# Substitutions in an antibody Fv against a DUF3126 family protein

The target is a DUF3126 family protein from Hyphomicrobiales.

Target sequence: MDRAELDRLQDYLRRMLNPEIGLATRARVENMAEVILGDEPIGRVTLDDEDGDRSFNVTVPIEMPAVNPNLNEAVRGKFGNQKLRVVPRPKKTDSSEIYLDDEYIAVLFRDDASGRSWTFEMAVLDIDLEPEE

Starting heavy (HC) and light (LC) chains, each numbered sequentially: VH: EVQLQQSGADLVKPGASVKLSCTASGFFIFLYITHWVKQRPEQGLEWIGRIIALRSHTKYDPKFQGKATITTDTSSNTAYLQLSSLTSEDTAVYYCASRLLFPTKRKDYWGQGTSVTVSS VL: DIQMTQSPASLSASVGETVTITCRASGNVGNLLAWYQQKQGKSPQLLVYSASKLADGVPSRFSGSGSGTQYSLKINSLQPEDFGSYYCQHSLNGTGTFGGGTKLEIK

The predicted pose of the binder on its target:
């Protein structure tokens, strides 16, 4: 990822998730960045450019609280964003859709049968980073 | 088990439209890029276009602009190809193919193909 | 609009031989190039992606190479199951343009 691309991605994630998000890169790891919220690493971004549709995969682990489990609250709390909504799919117990207001932005996958560990996955495409008028 | 199941063979009249389906099982099509490919008997593979289901974002080969419309329905986990104003040149086998939007290792899933025959 | 010129259009070879199929792009495709195998009456199957990476389950006798505008698929020690049609495809800018194909037949 080059710096200009990383800056646009960071700005996008700040708009969609939380204005305090930062992206941190490491030397010699060219296709990955850590997602930082404030001072806390919360997840990672990986780049896929092997098929001409460049995409950035944002992956954030979500832990359900043992007391009063609630996917909406877990996701909202992780990102500090009360506009996020977790919408379960009918007859699908292993994944849910995530919306910002009315916009579908990500999928939440259950990691195991316990239902305590989930993974937020968001794809960001080149078209998402282009200016809109 | 992961697979794409395409709709059955179709015999249609010139000037009509047809809508082909491609239903995924074992994966959530919303996280996939789905392509449609045409193959006439004496010709090779022709790329029609693709949809990124997460954004309903499409691209088409210019030869199919106005001929083909690609859509998805996430509730039924199905991608569609609609062909309009059919002529004898549209007689072909049509394949769908899907791959994960952000894989660490590429894996393609292909449907079995749907034969469309346009006859008077 | 980048076109793919694939050659040869057809090729006859014997089991055990080594063959090479080529694709030339009308412009740089940045290693966004895949190779597919299609056996008679079957769906295409991915062999190579990103110019040189083998797909899972593809035998090591297949190899892809090239860069820029020139790409090749090499099949070492042909087996009976390798006969069929082969296609290159570039995916620059999210497209999927195929080459014209190569029919590989038993001699």
């Amino acid at each position: 990822m080059d710096r200009a691309e990383l800056d646009r991605l960071q700005d996008y994630l700040r708009r969609m998730l939380n204005p305090e998000i930062g992206l941190a890169t490491r030397a010699r790891v060219e296709n990955m960045a850590e997602v930082i919220l404030g001072d806390e690493p919360i997840g990672r971004v990986t780049l896929d450019d092997e098929d001409g549709d460049r995409s950035f995969n944002v992956t954030v682990p979500i832990e359900m609280p043992a007391v009063n489990p609630n996917l909406n609250e877990a996701v909202r709390g992780k990102f500090g964003n009360q506009k996020l909504r977790v919408v379960p799919r009918p007859k699908k117990t292993d994944s849910s859709e995530i919306y910002l207001d009315d916009e579908y932005i990500a999928v939440l996958f259950r990691d195991d049968a316990s239902g305590r560990s989930w993974t937020f996955e968001m794809a960001v495409l080149d078209i998402d980073l282009e200016p809109e008028e | 088990e992961v697979q794409l199941q395409q709709s059955g063979a179709d015999l249609v009249k010139p000037g009509a439209s047809v809508k082909l389906s491609c239903t995924a099982s074992g994966f959530f099509i919303f996280l996939y890029i789905t392509h449609w490919v045409k193959q006439r008997p004496e010709q090779g593979l022709e790329w029609i276009g693709r949809i990124i289901a997460l954004r309903s974002h499409t691209k088409y080969d210019p030869k199919f602009q106005g001929k083909a419309t690609i859509t998805t329905d996430t509730s039924s986990n199905t991608a569609y190809l609609q062909l309009s104003s059919l002529t004898s040149e549209d007689t072909a086998v049509y394949y769908c193919a899907s791959r994960l939007l952000f894989p660490t290792k590429r894996k393609d899933y292909w449907g079995q193909g749907t034969s469309v025959t346009v006859s008077s | 609009d980048i076109q793919m010129t694939q050659s040869p259009a057809s090729l006859s070879a014997s089991v055990g031989e080594t063959v090479t199929i080529t694709c030339r792009a009308s412009g740089n495709v940045g290693n966004l190039l895949a190779w597919y195998q299609q056996k008679q009456g079957k769906s295409p199957q991915l062999l190579v992606y990103s110019a040189s990476k083998l797909a899972d389950g593809v035998p090591s006798r297949f190899s892809g190479s090239g860069s820029g505008t020139q790409y090749s698929l090499k099949i070492n020690s042909l087996q009976p199951e390798d006969f069929g049609s082969y296609y290159c495809q570039h995916s620059l800018n999210g497209t999927g343009t195929f080459g014209g194909g190569t029919k590989l037949e038993i001699k």

All structures and outcomes here come from computational prediction, not from measurement.

## Trial 1: HC F30M

It seems that HC F30M, placed in the starting design, favors predicted binding. In CDR-H1, methionine packs on target strand residue Y104 as phenylalanine did, and HC F102 gains contact with target M122. A flexible hydrophobic chain may fit against the tyrosine more easily than a rigid ring. This variant becomes the working design.

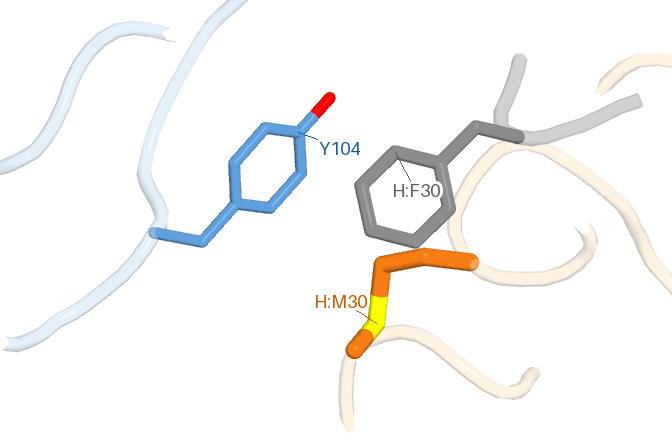
HC F30M beside target Y104, with the old side chain gray, the new one orange and target residues blue. Throughout, dashed lines are the polar contacts of just the one model drawn; some don't hold up in repeat predictions, and the text doesn't count them.

## Trial 2: HC R50Y

For HC R50Y, the predicted change in binding is a large decrease. The CDR-H2 arginine forms a salt bridge with target loop residue D53, whereas the tyrosine variant cannot be placed reliably on the target. Losing the positive charge beside this acidic loop is a likely cause, so HC R50 stays.

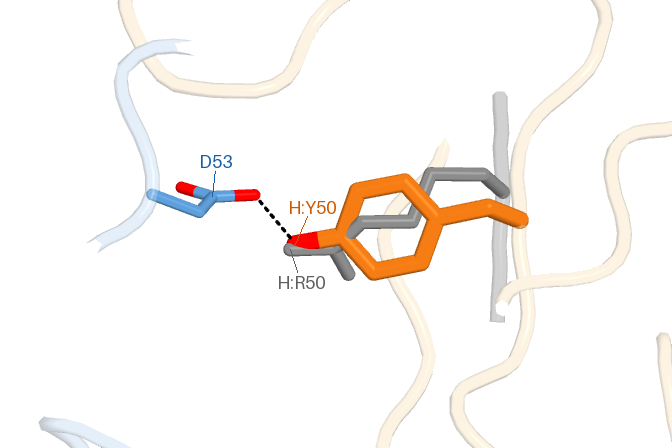
HC R50Y with target D53.

## Trial 3: HC L31Y

Grafting HC L31Y onto the working design loosens its modelled grip. Both side chains pack on target Y104 and V107 from CDR-H1, but with tyrosine present, HC L101 loses contact with target A123. The larger ring may shift the neighboring loop off the target's strands. Leucine is retained.

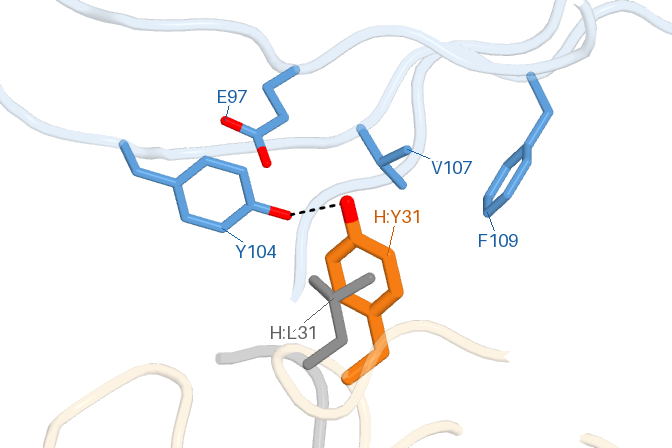
HC L31Y with target E97, Y104, V107 and F109.

## Trial 4: HC I52V/LC S91D

HC I52V/LC S91D appears strongly unfavorable to predicted binding and is dropped. Beforehand, HC I52 in CDR-H2 packs on target D53, while LC S91 in CDR-L3 packs on target D51 and hydrogen-bonds to its backbone. The variant has no dependable bound structure. Aspartate could repel the acidic loop and valine could leave a gap, but their effects cannot be separated.

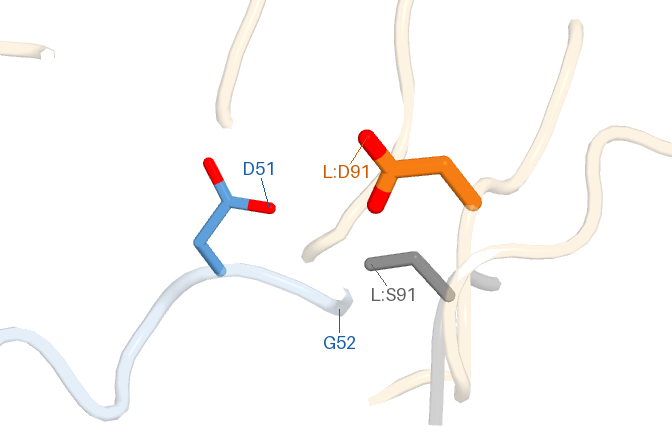
LC S91D with target D51 and G52.

## Trial 5: HC R55T/F102L

With HC R55T/F102L, computed binding falls sharply. HC R55 in CDR-H2 hydrogen-bonds to target Y12, packs on target L125 and I127, and forms a salt bridge with target D128. HC F102 in CDR-H3 covers target V107, E121, M122 and A123. How the variant sits is uncertain. Threonine lacks arginine's reach and charge, though this pair alone cannot assign the loss to either substitution. Neither is kept.

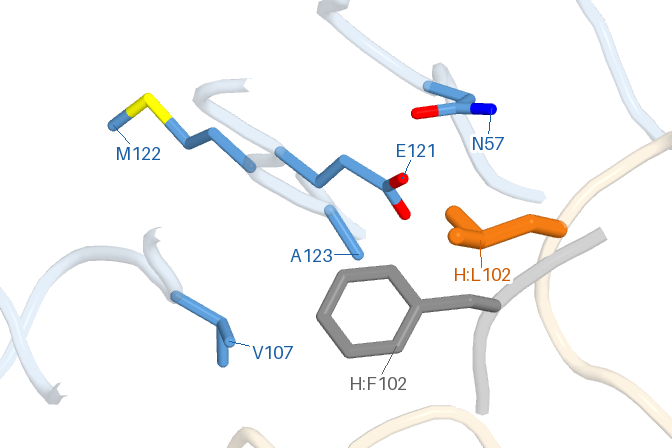
HC F102L with target N57, V107, E121, M122 and A123.

## Trial 6: HC I52V/R55K

Adding HC I52V/R55K greatly weakens the predicted hold on the target, and no trustworthy arrangement emerges. Lysine keeps the positive charge but may be unable to reach both target Y12 and D128 as arginine's broad guanidinium group does. Valine also shortens the side chain resting on target D53, so either substitution could be responsible. The working design stands.

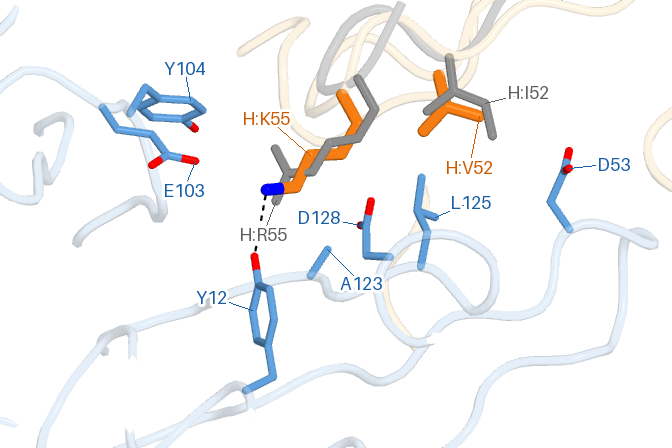
HC I52V/R55K with target Y12, D53, Y104, L125, D128 and nearby residues.

## Trial 7: HC L101F/LC G94R

HC L101F/LC G94R seems highly detrimental to modelled binding and is set aside. HC L101 in CDR-H3 packs on target A123 and L125, and LC G94 in CDR-L3 makes a backbone-to-backbone hydrogen bond with target G52. The new contacts cannot be read with confidence. Both substitutions add bulk where the chains approach closely, so crowding at either site is plausible.

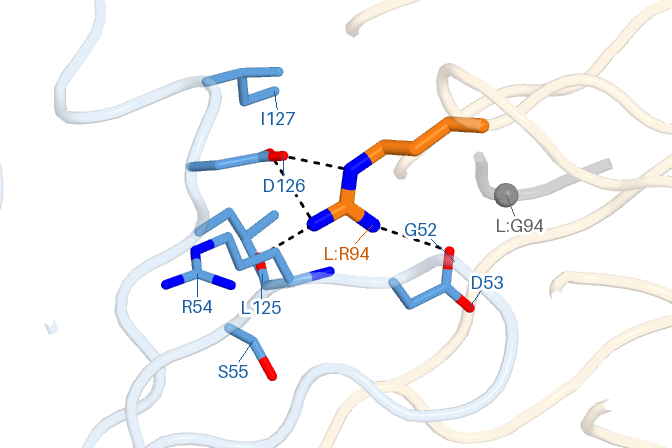
LC G94R with target G52, D53, R54, S55, L125, D126 and I127.

## Trial 8: HC I52V/L101Y

The expected effect of HC I52V/L101Y is a decrease in binding. The original residues pack on target D53 and on target A123 and L125, respectively, while the variant's placement is unreliable. Tyrosine may be too large for the leucine's site. However, HC I52V is common to this and the other unfavorable pairs in trials 4 and 6, so it could also be the cause. Both original residues stay.

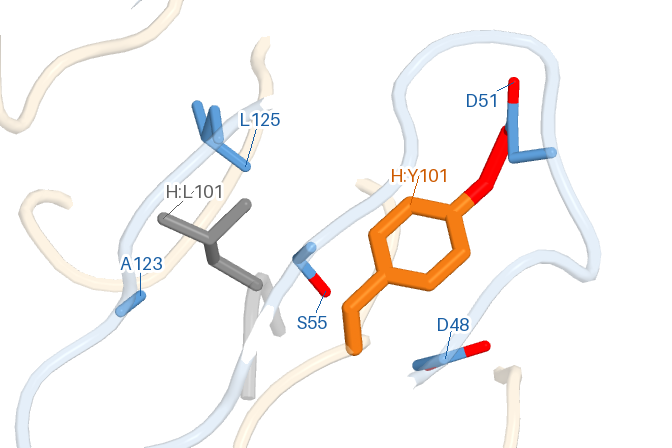
HC L101Y with target D48, D51, S55, A123 and L125.

## Trial 9: HC F102L/T104Y

Grafting HC F102L/T104Y onto the working design improves its predicted grip, and both substitutions are carried forward. Where phenylalanine covered target V107, E121, M122 and A123, leucine packs on target F109 and E121. HC position 104 makes no persistent contact as either threonine or tyrosine.

Elsewhere, the HC L101 backbone gains a hydrogen bond to target N57, HC F28 reaches target Y104, and LC Y49 replaces LC L32 against target E50. HC R55 loses target L125, and HC P103 loses target D48. CDR-H3 may have settled differently, although neither substitution can be credited alone. Leucine's acceptance here casts suspicion on HC R55T in trial 5.

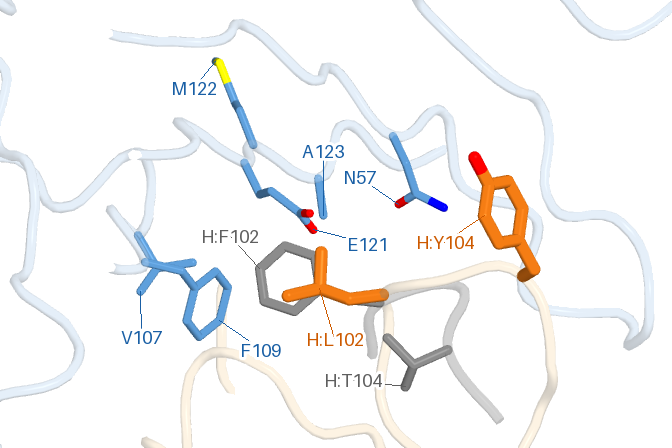
HC F102L/T104Y with target N57, V107, F109, E121, M122 and A123.

## Trial 10: LC G94I

LC G94I, placed in the working design, looks very unfavorable to computed binding. Glycine now only grazes target G52 and D53, yet the isoleucine variant yields no convincing complex. A bulky, branched side chain may crowd the target loop or distort CDR-L3, which would also fit trial 7. Glycine remains.

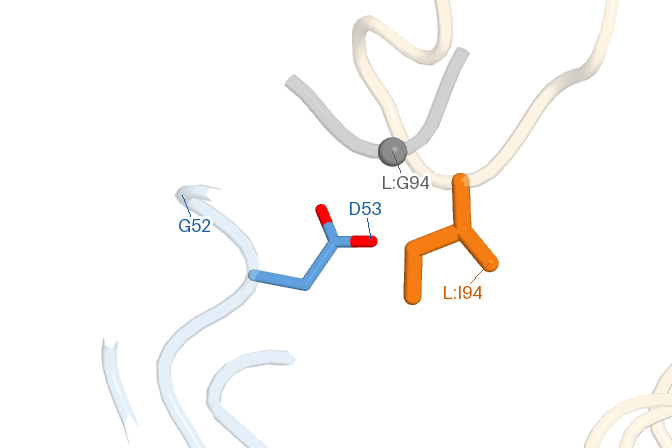
LC G94I with target G52 and D53.

## Trial 11: HC F28P

For HC F28P, the predicted change in binding is a large increase. Phenylalanine in CDR-H1 packs on target R89, E97 and Y104, whereas proline keeps only R89. HC P103 gains packing on target E121, and HC L101 loses its hydrogen bond to target N57. These contacts do not explain the gain, though proline may stiffen CDR-H1 in a suitable shape. HC P28 joins the working design.

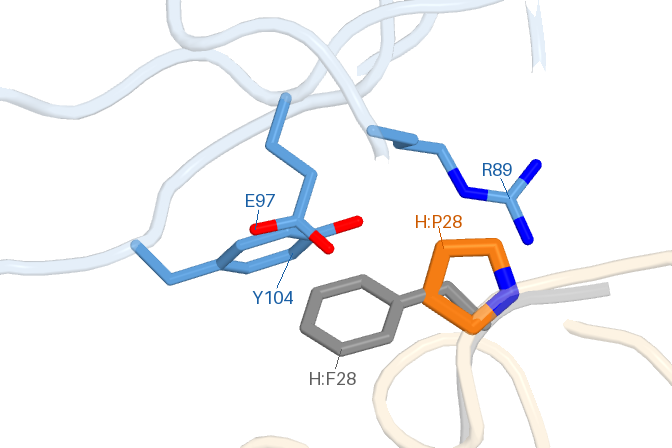
HC F28P with target R89, E97 and Y104.

## Trial 12: HC L102E

Introducing HC L102E severely loosens the modelled grip. Leucine's packing on target F109 and E121 gives way to a negative charge close to target E121. HC L31 picks up target F109, but HC P103 loses target E121, and HC R99 loses its salt bridge to target D48 and its hydrogen bond to the target D53 backbone. Repulsion probably unsettles CDR-H3 more widely. Leucine stays.

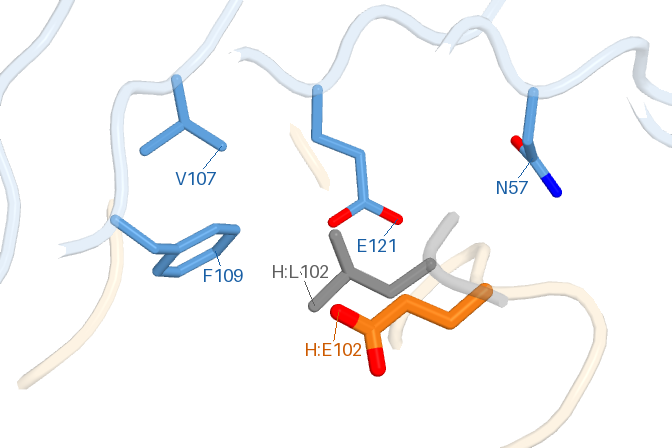
HC L102E with target N57, V107, F109 and E121.

## Trial 13: LC N93D/G96A

LC N93D/G96A seems inconsequential for predicted binding. In CDR-L3, LC position 93 only brushes target G52 with either side chain, and LC position 96 has no lasting contact before or after. LC S91 loses a hydrogen bond to the target G52 backbone at no evident net cost. The pair is not adopted.

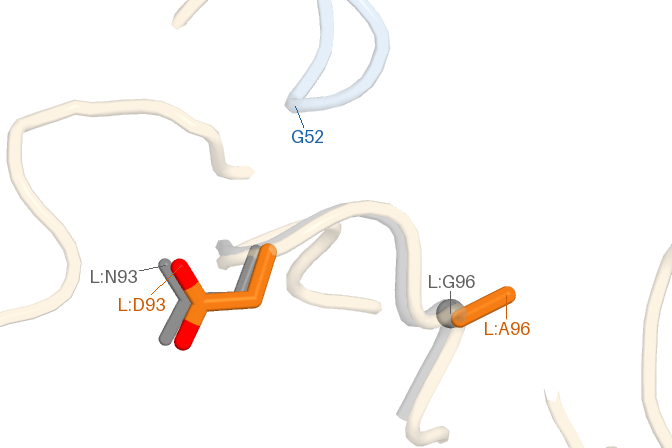
LC N93D/G96A with target G52.

## Trial 14: LC N93D

With LC N93D alone, computed binding is essentially unchanged. Aspartate skims target G52 as asparagine does, probably too peripherally for its charge to matter. HC L54 gains contact with target A123, and HC R106 trades a hydrogen bond to the target E50 backbone for a salt bridge with that residue. Asparagine is retained.

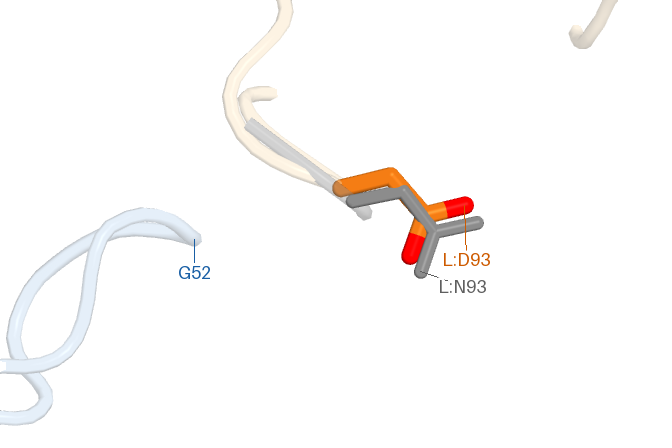
LC N93D with target G52.

## Trial 15: HC L31F/LC N93D

Grafting HC L31F/LC N93D onto the working design weakens its predicted grip. LC position 93 still just brushes target G52, and since LC N93D alone is neutral, phenylalanine is the likely cause. It extends leucine's contact with target V107 to target Y104, A106 and A123. Meanwhile, HC I52 loses target D53, HC L54 loses target Y104, and HC R106 loses its hydrogen bond to target E50. As in trial 3, a ring here seems to displace other contacts. The pair is discarded.

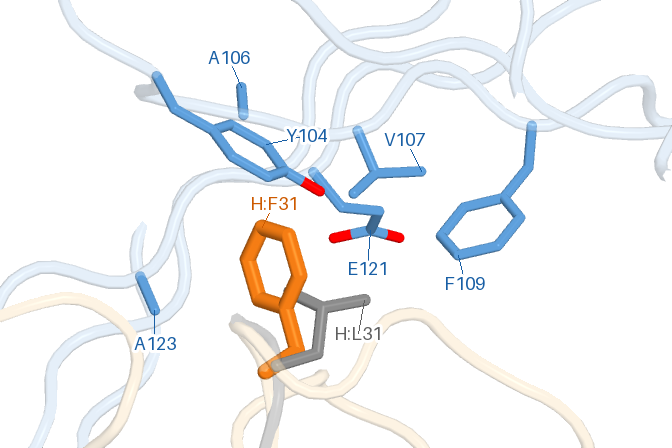
HC L31F with target Y104, A106, V107, F109, E121 and A123.

## Trial 16: LC Y49F

LC Y49F appears to make little difference to modelled binding. Both rings pack on target E50 from this framework position, suggesting that the hydroxyl is dispensable. HC R106 again loses its hydrogen bond to the target E50 backbone. The working design keeps tyrosine.

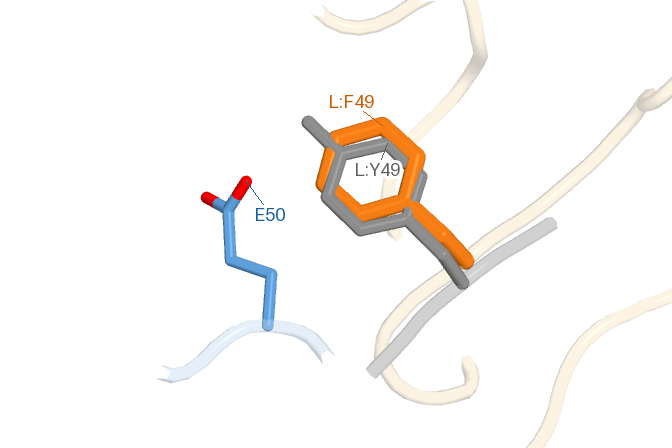
LC Y49F with target E50.

## Trial 17: LC S50T/G94P

For LC S50T/G94P, the predicted change in binding is negligible. Threonine in CDR-L2 packs on target E50, which serine only grazes, while proline gives up glycine's faint contact with target G52 and D53. HC R50 gains packing on target D53, but HC R99 loses packing on target D51 and LC S91 loses a hydrogen bond to target G52. These shifts may cancel, and compact proline seems to fit where isoleucine does not. Neither substitution is carried forward.

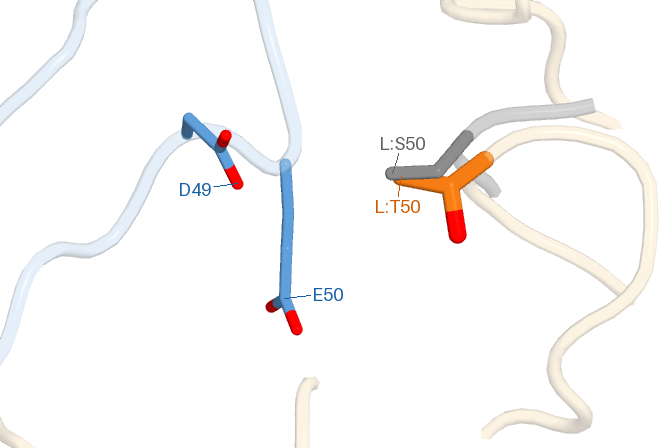
LC S50T with target D49 and E50.

## The resulting design

The best design is the working design from trial 11, carrying HC F28P/F30M/F102L/T104Y. Its interface is modelled with confidence, and its predicted binding is far better than that of the starting design.

Final sequences: VH: EVQLQQSGADLVKPGASVKLSCTASGFPIMLYITHWVKQRPEQGLEWIGRIIALRSHTKYDPKFQGKATITTDTSSNTAYLQLSSLTSEDTAVYYCASRLLLPYKRKDYWGQGTSVTVSS VL: DIQMTQSPASLSASVGETVTITCRASGNVGNLLAWYQQKQGKSPQLLVYSASKLADGVPSRFSGSGSGTQYSLKINSLQPEDFGSYYCQHSLNGTGTFGGGTKLEIK

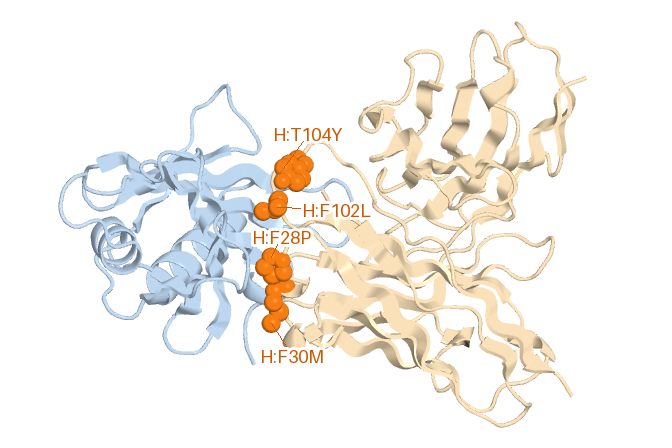
The final complex, with the target pale blue, the binder pale orange and side chains that differ from the start as orange spheres.

## What the predictions favor against this target

Around the target's acidic stretch from D48 to D53, the predictions favor positive charge and backbone hydrogen bonds. HC R50 pairs with target D53, HC R99 with target D48 and D51, and HC R106 with target D51, while LC S91 hydrogen-bonds to target G52. At the target's helices, they favor arginine at HC 55, reaching target Y12, I127 and D128, though its replacements were tested only in pairs.

On the target's strands, they favor medium-sized aliphatic side chains: HC M30 on target Y104, HC L31 on target V107, HC L101 on target A123, and HC L102 (introduced with HC Y104) on target F109 and E121. Proline is preferred to phenylalanine at HC 28, beside target R89.

They argue against losing HC R50, aromatic rings at HC 31, negative charge at HC 102 and bulky side chains at LC 94. HC I52V, LC S91D and rings at HC 101 are also suspect, although none was tested alone. The modest substitutions tried at LC 49, 50, 93 and 96 are tolerated but bring no predicted gain.